Designing a Minibinder Against a Bacterial Protein-Arginine Kinase

Consider the surface that the binder covers: two stretches of helix lying near each other, edged by loops. It is a mixed surface, with greasy patches of leucine, isoleucine and methionine set among glutamines, asparagines and charged side chains. The target is protein-arginine kinase from Bacillota, an enzyme that phosphorylates arginines on other proteins. The binder is a minibinder of 93 residues. Everything here, structures and outcomes alike, is computed; no assay has tested any of it, and whether any design really binds is unknown.

Target sequence: MAKWYQQSGSDGDVVISTRVRLARNLSDVPFPAGLGGERKNEVPKKVRAALKDSSKADDFDFLEMSNMEARDALSMVERHLISPEFSRCNEGSALVLKKDESVSIMINEEDHLRIQVMRPGLDLDDAYKIADEIDTELDKRLGFAFDERLGYLTQCPTNLGTGMRASIMLHLPALHERGAIQQMANTVSKLGLTIRGLYGEGSKPEGAIYQLSNQVTLGISEQAAIENLKGIAAQIIREERTGREQLRKNPRFEDMIWRSLGLLQTARLLSHDEFMTLISNLRVGVALGIVKGVGLDTISGLICDVQPATIMAANRRDMEPSERDVERAKMVRSRLSGTSPQ

Starting binder sequence: DKELARFLIGIFLQAVKNVEKVAKESGDDNEKFIQYLRKVLKALLPDLEKFEDEIDDDEDDREVLEEIERRLERLVESNPRVREVYEEVKRER

Co-folded model of the target and the binder:
């Protein structure tokens, strides 16, 4: 069964994926930071029981974080299934994970439940619909803390109101090359959104991959937040597409893409940062139809598969950086071996 | 940077459309909507002034700015609380 991060969807040339997260807490139960021992363990037990009573019980695995190896938890962070903070949780924390990994419910992270739905491409409406259905079924059985003025009660005040974080993952090499990202980020932050780079360090993310998310959860409905995000995303997508067509007019751009494919197909050592730069060039080349014989779905899956903890989890051992670089190069060569320069 | 300004103007048009939608969903006395409205107007109005000073005589750019202004005028005229917030934000500039 293909996972959401191994697929491409609507507007897939620019939009890699969609996520909707709902933060929820049980009535009359202290937030996780104020729970310990036996009381903290009651929350996962209640959630598990509520899921067993639902019509979807067989779709989900229940995983205790205390039984999970650090390598496996970190690999889940790299697939965007859990937060980095949650990967370090142990006693009293649990993960409910759909077998296709499209739904992830963190139990006893910052809030009692964080329900996440992930979709390939631009698919905010379906992601929200699925999240709302799960939220509604669990609320009926658990009773979520809700105040008429504050909405869903959450540990961090920034999540009060809907408790919803909606986001899309964007590949923006043209806007990045043009130097437009910082001014765009400043503008959207004034309008209740945030944009941040996903891979790499500092202000310039490797691979030109960014996450656009709503920031405001209070004073705006879930539907209005999603429509705002969709409308602004449409403007960003249009501008990125226009920029790609301008870059395409320069033969240096096409040469860069083919050189990047050549390196990916032949390298014997491939660091994370070098891979992200090269795969970004290949991705835009595939999206524009310059490179054929490999799909955006293959590129999406490859990006996830070659992350450091994911490599180590697949090999079931800790690995030095140089060992990972060798394995990464091998995986990339294998996955791209059928792609012809012609 | 004229092309960046056009892009940002398009983002503001979408923000105004969202304010219209939220206003339709909210009652006149919804304090949460008023807080959201104030945030958007504080971001939008100074930048609109800059864009008006910086655009050339390009008909497409002027049309988008005029559409933003027209939508704001309709919103202000249809809702007394929006008028209050709009005037308050303009005064603070």
């Amino acid at each position: 069964m293909a996972k959401w991060y191994q697929q491409s969807g609507s507007d897939g040339d620019v939009v890699i994926s969609t996520r909707v997260r709902l933060a929820r807490n049980l009535s009359d139960v202290p937030f996780p930071a104020g729970l310990g021992g036996e009381r903290k363990n009651e929350v996962p037990k209640k959630v598990r029981a509520a899921l067993k009573d639902s019509s979807k019980a067989d779709d989900f695995d229940f995983l205790e974080m205390s039984n999970m190896e650090a390598r496996d938890a970190l690999s889940m962070v790299e697939r965007h299934l859990i937060s980095p903070e949650f990967s370090r949780c142990n006693e009293g924390s649990a993960l409910v994970l759909k077998k296709d990994e499209s739904v992830s419910i963190m139990i006893n992270e910052e809030d009692h439940l964080r329900i996440q739905v992930m979709r390939p491409g631009l698919d905010l409406d379906d992601a929200y619909k699925i999240a709302d259905e799960i939220d509604t079924e669990l609320d009926k059985r658990l009773g979520f803390a809700f105040d008429e003025r504050l909405g869903y009660l959450t540990q961090c005040p920034t999540n009060l109101g809907t408790g919803m974080r909606a986001s899309i993952m964007l590949h923006l090499p043209a806007l990045h090359e043009r130097g437009a990202i910082q001014q765009m980020a400043n503008t959207v932050s004034k309008l209740g959104l945030t944009i941040r780079g996903l891979y790499g360090e500092g202000s310039k993310p490797e691979g030109a991959i960014y996450q656009l998310s709503n920031q405001v959860t209070l004073g705006i409905s879930e539907q209005a937040a999603i429509e705002n995000l969709k409308g602004i995303a449409a403007q960003i997508i249009r501008e990125e597409r226009t920029g790609r067509e301008q870059l395409r007019k320069n033969p240096r751009f096409e040469d860069m893409i083919w050189r990047s494919l050549g390196l990916l197909q032949t390298a014997r050592l491939l660091s994370h940062d070098e891979f992200m730069t090269l795969i970004s060039n290949l991705r835009v080349g595939v999206a524009l139809g310059i490179v054929k014989g490999v799909g955006l779905d293959t590129i999406s899956g490859l990006i996830c598969d070659v992350q450091p903890a994911t490599i180590m989890a697949a090999n079931r051992r800790d690995m030095e950086p140089s060992e990972r670089d060798v394995e990464r190069a091998k995986m990339v060569r294998s996955r791209l071996s059928g792609t012809s320069p012609q | 940077d004229k092309e960046l300004a056009r892009f940002l103007i398009g983002i503001f048009l979408q923000a105004v459309k969202n304010v219209e939608k939220v206003a339709k969903e909210s009652g006149d006395d919804n304090e949460k909507f008023i807080q959201y409205l104030r945030k958007v107007l504080k971001a939008l109005l100074p930048d609109l002034e800059k864009f008006e000073d910086e655009i050339d005589d390009d008909e497409d750019d002027r049309e988008v700015l005029e559409e933003i202004e027209r939508r704001l005028e309709r919103l202000v005229e249809s809702n007394p609380r929006v008028r209050e917030v709009y005037e308050e934000v303009k005064r603070e500039r």

The binder's first two helices make the contact. In the starting model, helix 1 lays Leu4, Phe7, Leu8, Ile11, Phe12 and Ala15 along the target's Gln183, Met184, Thr187, Leu191 and Ile232. Further along, its Asn18 meets the target's Asn228, Lys21 meets Glu227, Val22 meets Ile220, and Glu25 hydrogen-bonds to Ser221. Helix 2 adds Lys32, Tyr36, Lys39, Ala43 and Asp47, which reach the target's loops and Lys190. Each variant below is compared with the parent, the best design so far.

1. Problem: Take valine in place of Ile11 and glutamine in place of Glu25, both in helix 1. In the parent, Ile11 rests on the target's Ile232, and Glu25 hydrogen-bonds to Ser221. Is the binder predicted to attach better than before? Solution: No, it is predicted to attach far less well, and the parent stays. The model finds no settled placement for this variant, so there are no new contacts to read. Valine is smaller than isoleucine and glutamine lacks glutamate's charge, but the pair cannot be separated.

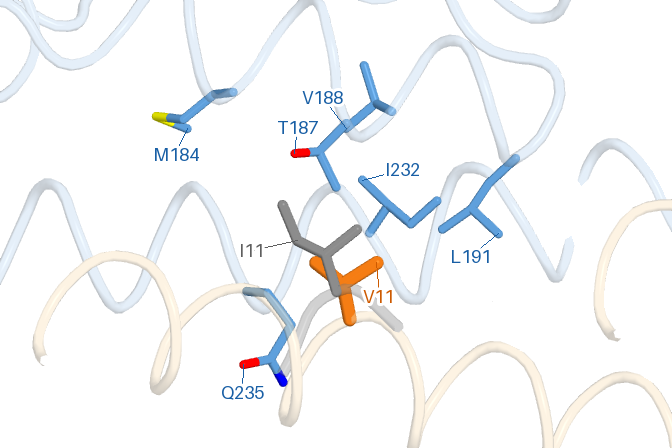
Valine in place of Ile11, with the old side chain gray, the new one orange, and target residues including Ile232 and Leu191 blue. Each close-up shows one of several predicted models, with close polar atoms joined by dashes; the description keeps to bonds found in a majority of the models.

2. Problem: Gly10, in helix 1, has no side chain and only grazes the target's Gln235. Does valine in place of Gly10 weaken predicted binding? Solution: Yes, it does, and the parent is kept. Val10 now lies against Gln235, and Asn18 gains a hydrogen bond to Asn228, but neighboring Ile11 loses its contact with Ile232. A likely reason is that a greasy side chain gains little from a polar glutamine.

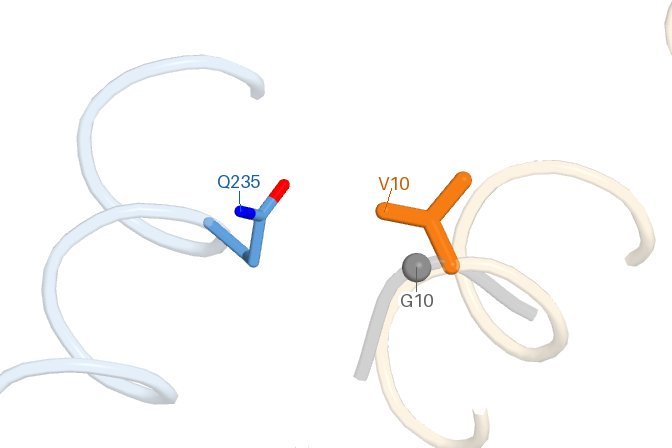
Valine in place of Gly10, beside the target's Gln235.

3. Problem: Leu4, near the start of helix 1, sits against the target's Gln183. Is predicted binding lost with methionine in place of Leu4? Solution: No, it is gained, and this variant becomes the parent. Met4 touches Ala180 as well as Gln183, and Lys21 picks up Ala224. In exchange, Gln14 leaves Gln235 and Asp47 loses its salt bridge with Lys190. Methionine's long, flexible side chain probably helps it to serve both neighbors.

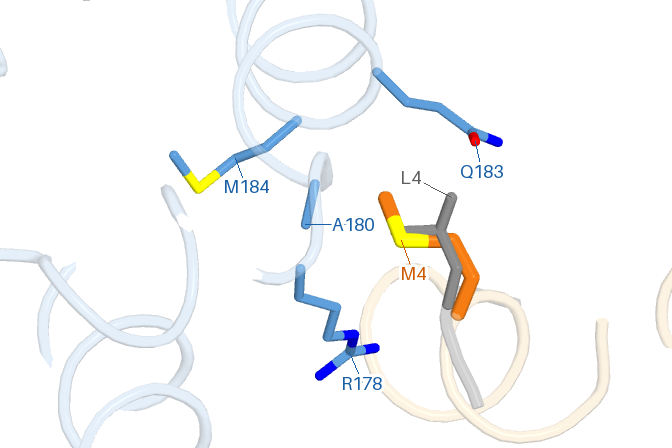
Methionine in place of Leu4, near the target's Ala180 and Gln183.

4. Problem: Now put leucine in place of Ala15 and serine in place of Glu25. Ala15 is a small residue against the target's Leu191; Glu25 holds its hydrogen bond to Ser221. Would predicted binding suffer? Solution: Yes, it would suffer badly, so the parent is unchanged. Again the model settles on no reliable placement, and new contacts cannot be described. Leucine may be too bulky for the space Ala15 occupies, though the loss of Glu25's charge could also contribute.

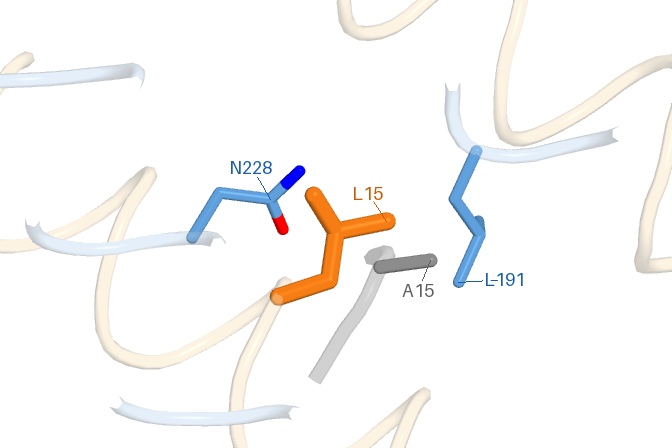
Leucine in place of Ala15, near the target's Leu191 and Asn228.

5. Problem: Consider valine in place of Glu3, which lightly brushes the target's Arg178 and Glu239, together with arginine in place of Ser26, a loop residue with no steady contact. Is this variant a predicted upgrade over the parent? Solution: No, it is a steep downgrade, and the parent remains. Val3 presses on Arg178, while Arg26 still finds no partner. Nearby, Met4 gives up Ala180 for Met184, Phe7 gives up Glu239 for Thr187, Leu8 loses Gln183, and the binder's Arg6 comes close to the target's Arg238, like charge to like. Removing Glu3's negative charge beside Arg178 may hurt, but the two substitutions arrive together.

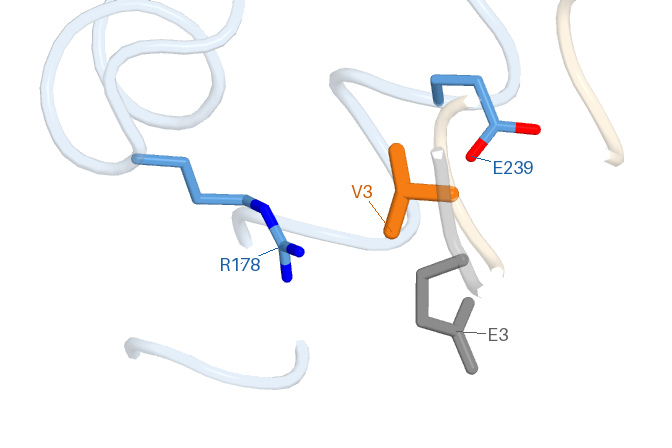
Valine in place of Glu3, between the target's Arg178 and Glu239.

6. Problem: Val22, toward the far end of helix 1, rests on the target's Ile220. With glutamine in place of Val22, is the binder expected to attach better than before? Solution: No, it is expected to attach less well; the parent stands. Gln22 leaves Ile220 and touches Ala224 instead. Asn18 gains a hydrogen bond to Asn228, and Lys21 trades Ala224 for a salt bridge with Glu227, yet these gains do not rescue the variant. A polar side chain is probably a poor match for greasy Ile220.

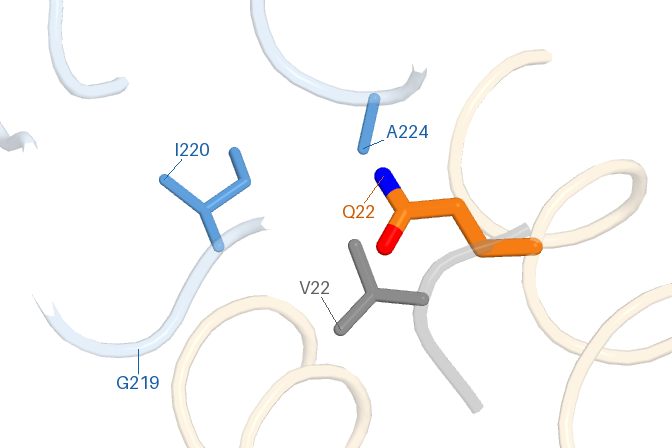
Glutamine in place of Val22, near the target's Gly219, Ile220 and Ala224.

7. Problem: Try two modest changes in helix 1: aspartate in place of Glu3, which grazes Arg178 and Glu239, and serine in place of Ala15, which sits on Leu191. Do they weaken predicted binding? Solution: No, they strengthen it, and the pair carries forward into a new parent. Asp3 still only grazes the same two residues, and Ser15 still sits on Leu191. The contacts therefore do not explain the gain. What can be said is that aspartate keeps the negative charge and serine stays small.

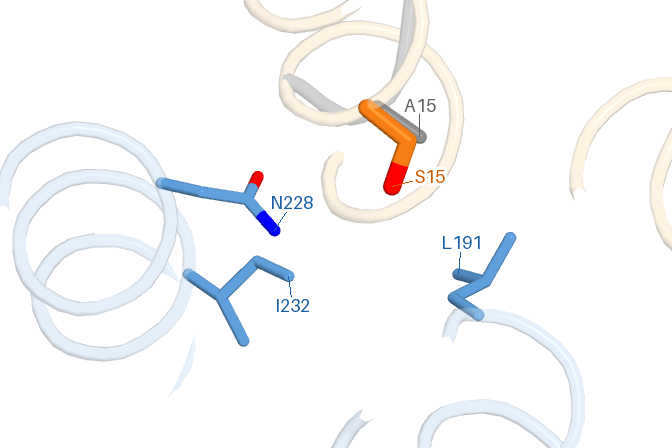
Serine in place of Ala15, near the target's Leu191, Asn228 and Ile232.

8. Problem: Return to position 10, now with asparagine in place of Gly10, and add histidine in place of Phe12. Gly10 barely meets Gln235; Phe12 lies on Thr187 and Leu191. Is predicted binding lost? Solution: No, it is gained, and this variant becomes the parent. Asn10 makes a fuller contact with Gln235, while His12 keeps both of Phe12's neighbors. Polar asparagine plausibly suits polar Gln235, and histidine remains aromatic, but the share owed to each is unknown.

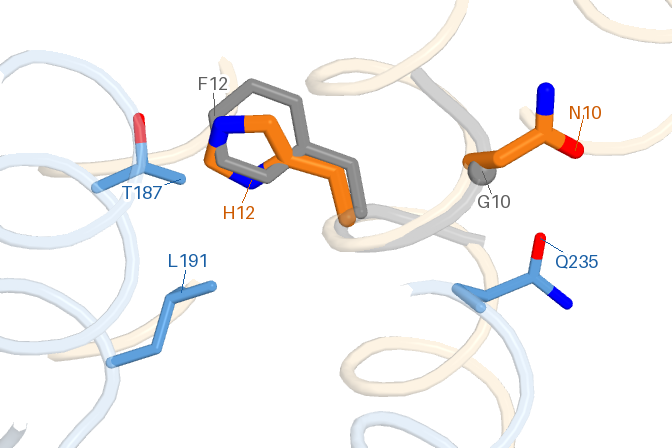
Histidine in place of Phe12 and asparagine in place of Gly10, near the target's Thr187, Leu191 and Gln235.

9. Problem: The parent has changed, so ask again about glutamine in place of Val22. Here Val22 touches Gly219, Ile220 and Ala224 only lightly. If the substitution were made, would predicted binding suffer? Solution: Yes, and heavily, so the parent is retained. This time Gln22 does lie against Ile220, but Lys21 loses Gln223 and Ala224, and Glu25 loses its hydrogen bond to Ser221. Contact alone is evidently not enough; the mismatch between a polar side chain and isoleucine remains the likeliest reason.

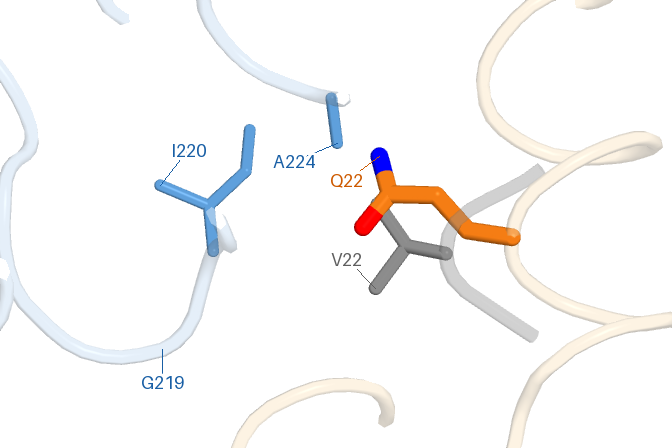
Glutamine in place of Val22 in the newer parent, near the target's Gly219, Ile220 and Ala224.

10. Problem: Combine leucine in place of Ile11, which sits on Ile232, with asparagine in place of Ala43, a helix 2 residue against Lys190 and Leu191. Is this a predicted upgrade? Solution: No, it is a large downgrade, and the parent holds. Leu11 actually touches more: Thr187, Ile232 and Gln235. Asn43 hydrogen-bonds to the backbone of Lys190 but leaves Leu191, while Asp47 regains its salt bridge with Lys190. Against that, Asn10 loses Gln235, His12 loses Thr187 and Lys21 loses Gln223. Asparagine's added size and polarity may be unwelcome beside Leu191, though leucine's part is unresolved.

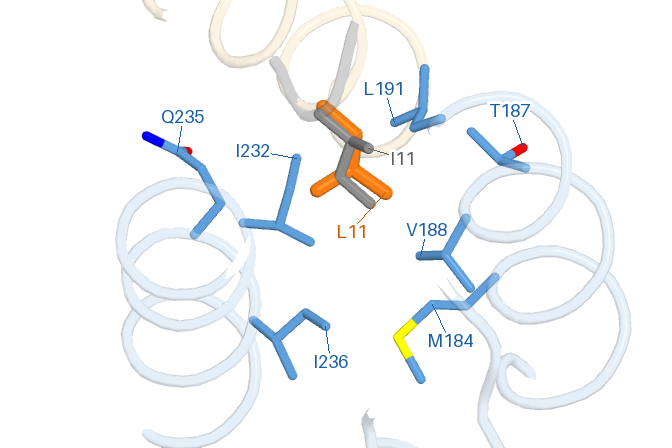
Leucine in place of Ile11, near target residues including Thr187, Ile232 and Gln235.

11. Problem: Put glutamine in place of Glu25, the partner of Ser221, and asparagine in place of Lys39, a helix 2 residue resting on Val216. Does the binder attach better, by prediction? Solution: No, about as before, so the parent is not replaced. Gln25 merely grazes Ser221, and Asn39 merely grazes Lys190. Elsewhere, Phe7 gains Leu175, and Lys21 exchanges Gln223 and Ala224 for a salt bridge with Glu227. Those changes may offset one another.

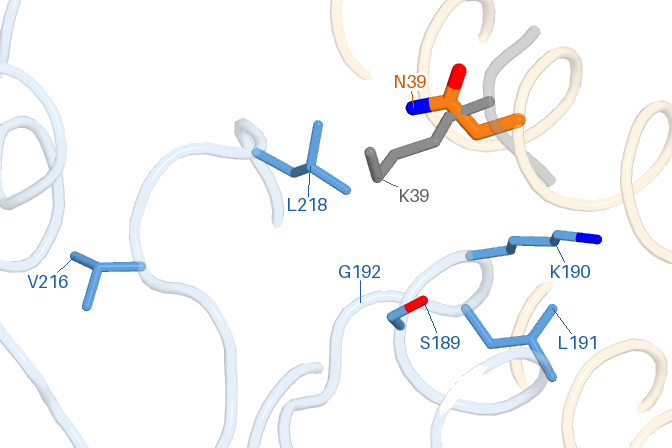
Asparagine in place of Lys39, near target residues including Lys190 and Val216.

12. Problem: Next comes glutamine in place of His12, which touches Thr187 and Leu191, with valine in place of Ala43, which touches Lys190 and Leu191. Does the pair weaken predicted binding? Solution: Yes, severely, and the parent stays. Gln12 keeps Leu191 but loses Thr187; Val43 keeps both neighbors. Lys21 loses Gln223 and Ala224, and Lys39 loses Val216. Losing the aromatic ring at 12 or adding bulk at 43 could be to blame, and this variant cannot say which.

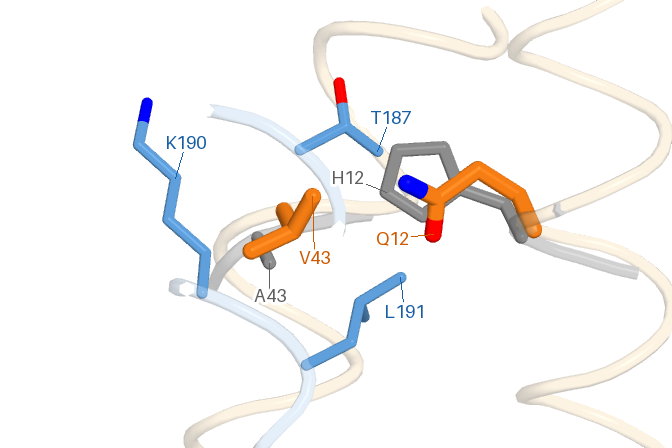
Valine in place of Ala43 and glutamine in place of His12, near the target's Thr187, Lys190 and Leu191.

13. Problem: Lys39 rests on the target's Val216. Is predicted binding lost with methionine in place of Lys39? Solution: No, it is preserved, with no real gain either, so the parent is kept. Met39 turns to Leu191 and Gly192 rather than Val216, and the binder's Val40 also meets Leu191. One greasy contact seems to stand in for another, and lysine's charge appears dispensable here.

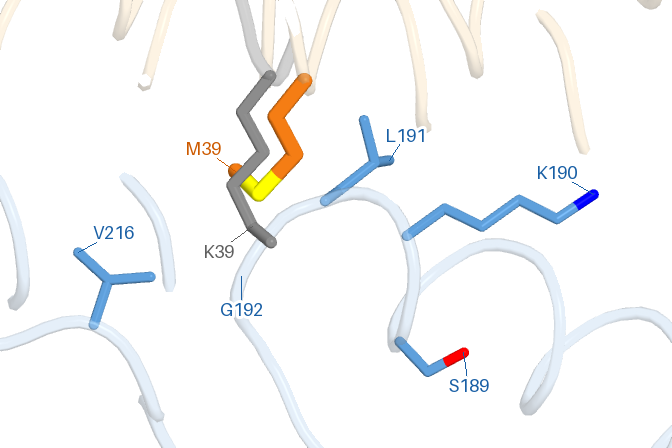
Methionine in place of Lys39, near target residues including Leu191, Gly192 and Val216.

14. Problem: Now test valine in place of Ala43 by itself, at the spot facing Lys190 and Leu191. Would predicted binding suffer? Solution: Yes, greatly, and the parent is unchanged. Val43 touches the same two residues, and Phe7 even gains Gln235, but His12 loses Thr187 and Lys39 loses Val216. Valine's extra bulk is the likely trouble. It alone is predicted to be very costly, so the earlier pairing says little about glutamine at 12.

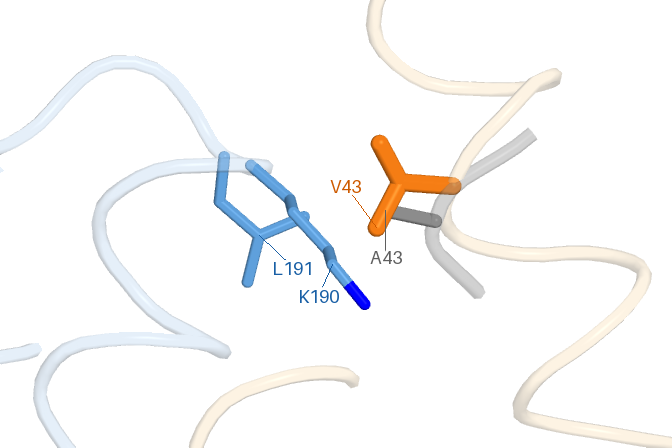
Valine in place of Ala43, near the target's Lys190 and Leu191.

15. Problem: Consider phenylalanine in place of Asn10, which lies on Gln235, and valine in place of Asn18, which lies on Asn228. Is this variant a predicted upgrade over the parent? Solution: No, it is a marked downgrade; the parent remains. The model offers no dependable placement, so the new contacts are unknown. Both substitutions set a greasy side chain where a polar one faced a polar partner, which may be the reason, but their effects are not separated.

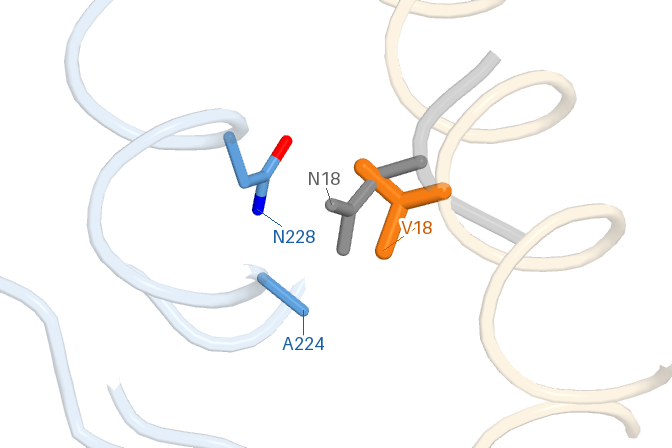
Valine in place of Asn18, near the target's Ala224 and Asn228.

16. Problem: Finally, take isoleucine in place of Phe7, which touches Met184, Ile236 and Glu239, and alanine in place of Leu8, which touches Gln183 and Thr187. Is the binder predicted to attach better? Solution: No, far less well, and the parent is retained. Ile7 keeps only Met184, and Ala8 barely reaches its old neighbors. Ile11 gains Thr187, Asn18 hydrogen-bonds to the backbone of Asn228, and Lys21 forms a salt bridge with Glu227, but Lys21 loses Gln223 and Ala224, and Glu25 loses Ser221. Two smaller side chains probably leave too little greasy contact.

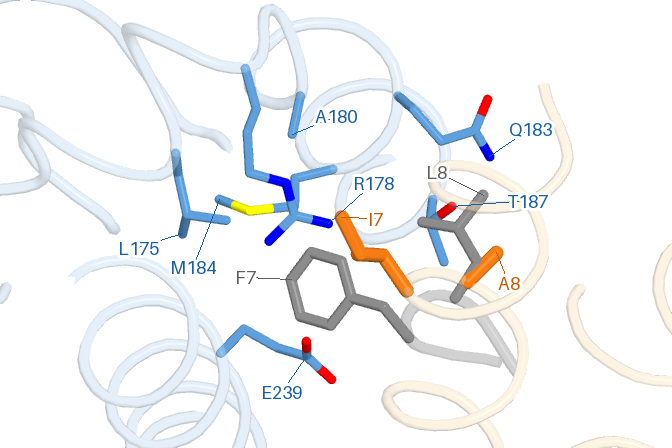
Isoleucine in place of Phe7 and alanine in place of Leu8, near target residues including Gln183, Met184, Thr187 and Glu239.

The best design overall is the variant with asparagine at 10 and histidine at 12, which also carries Asp3, Met4 and Ser15. It is predicted to bind far better than the starting design.

Final binder sequence: DKDMARFLINIHLQSVKNVEKVAKESGDDNEKFIQYLRKVLKALLPDLEKFEDEIDDDEDDREVLEEIERRLERLVESNPRVREVYEEVKRER

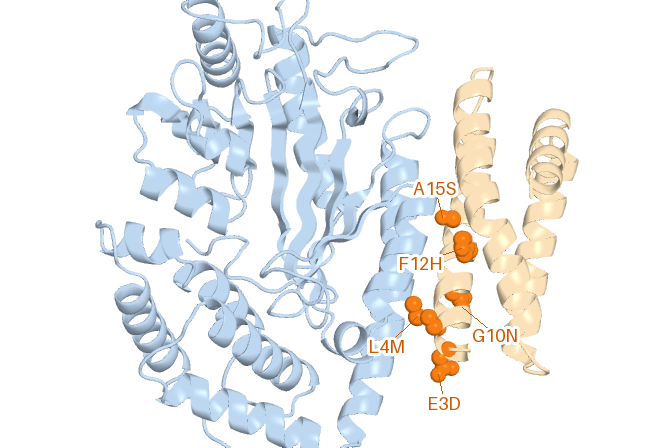
The whole final complex, with the target pale blue, the binder pale orange, and the side chains that differ from the start shown as orange spheres.

What, then, does this target want from a binder? The predictions favor a helix 1 with large greasy side chains at Phe7 and Leu8, over Met184, Thr187 and Ile236, and methionine at 4 beside Ala180 and Gln183. Ile11 looks best left alone, though both of its replacements were tried only in company. At 12, an aromatic residue works over Thr187 and Leu191. Position 15 accepts alanine or serine; leucine there is suspect. Position 10 favors polar asparagine near Gln235 over greasy valine, and Asn18 may suit Asn228 for the same reason. Val22 should stay greasy beside Ile220, since glutamine loses in both parents. A negative charge at 3 seems prudent near Arg178.

On helix 2, keep position 43 small: valine is predicted to be very costly even alone. Position 39 is forgiving, and Glu25 may be too, since losing its hydrogen bond does not always lower the prediction. Lys32 and Tyr36 contact the loops but were never varied, so their importance remains open. Above all, avoid judging a substitution by its contacts alone: several variants here keep or add contacts and are still predicted to bind less well.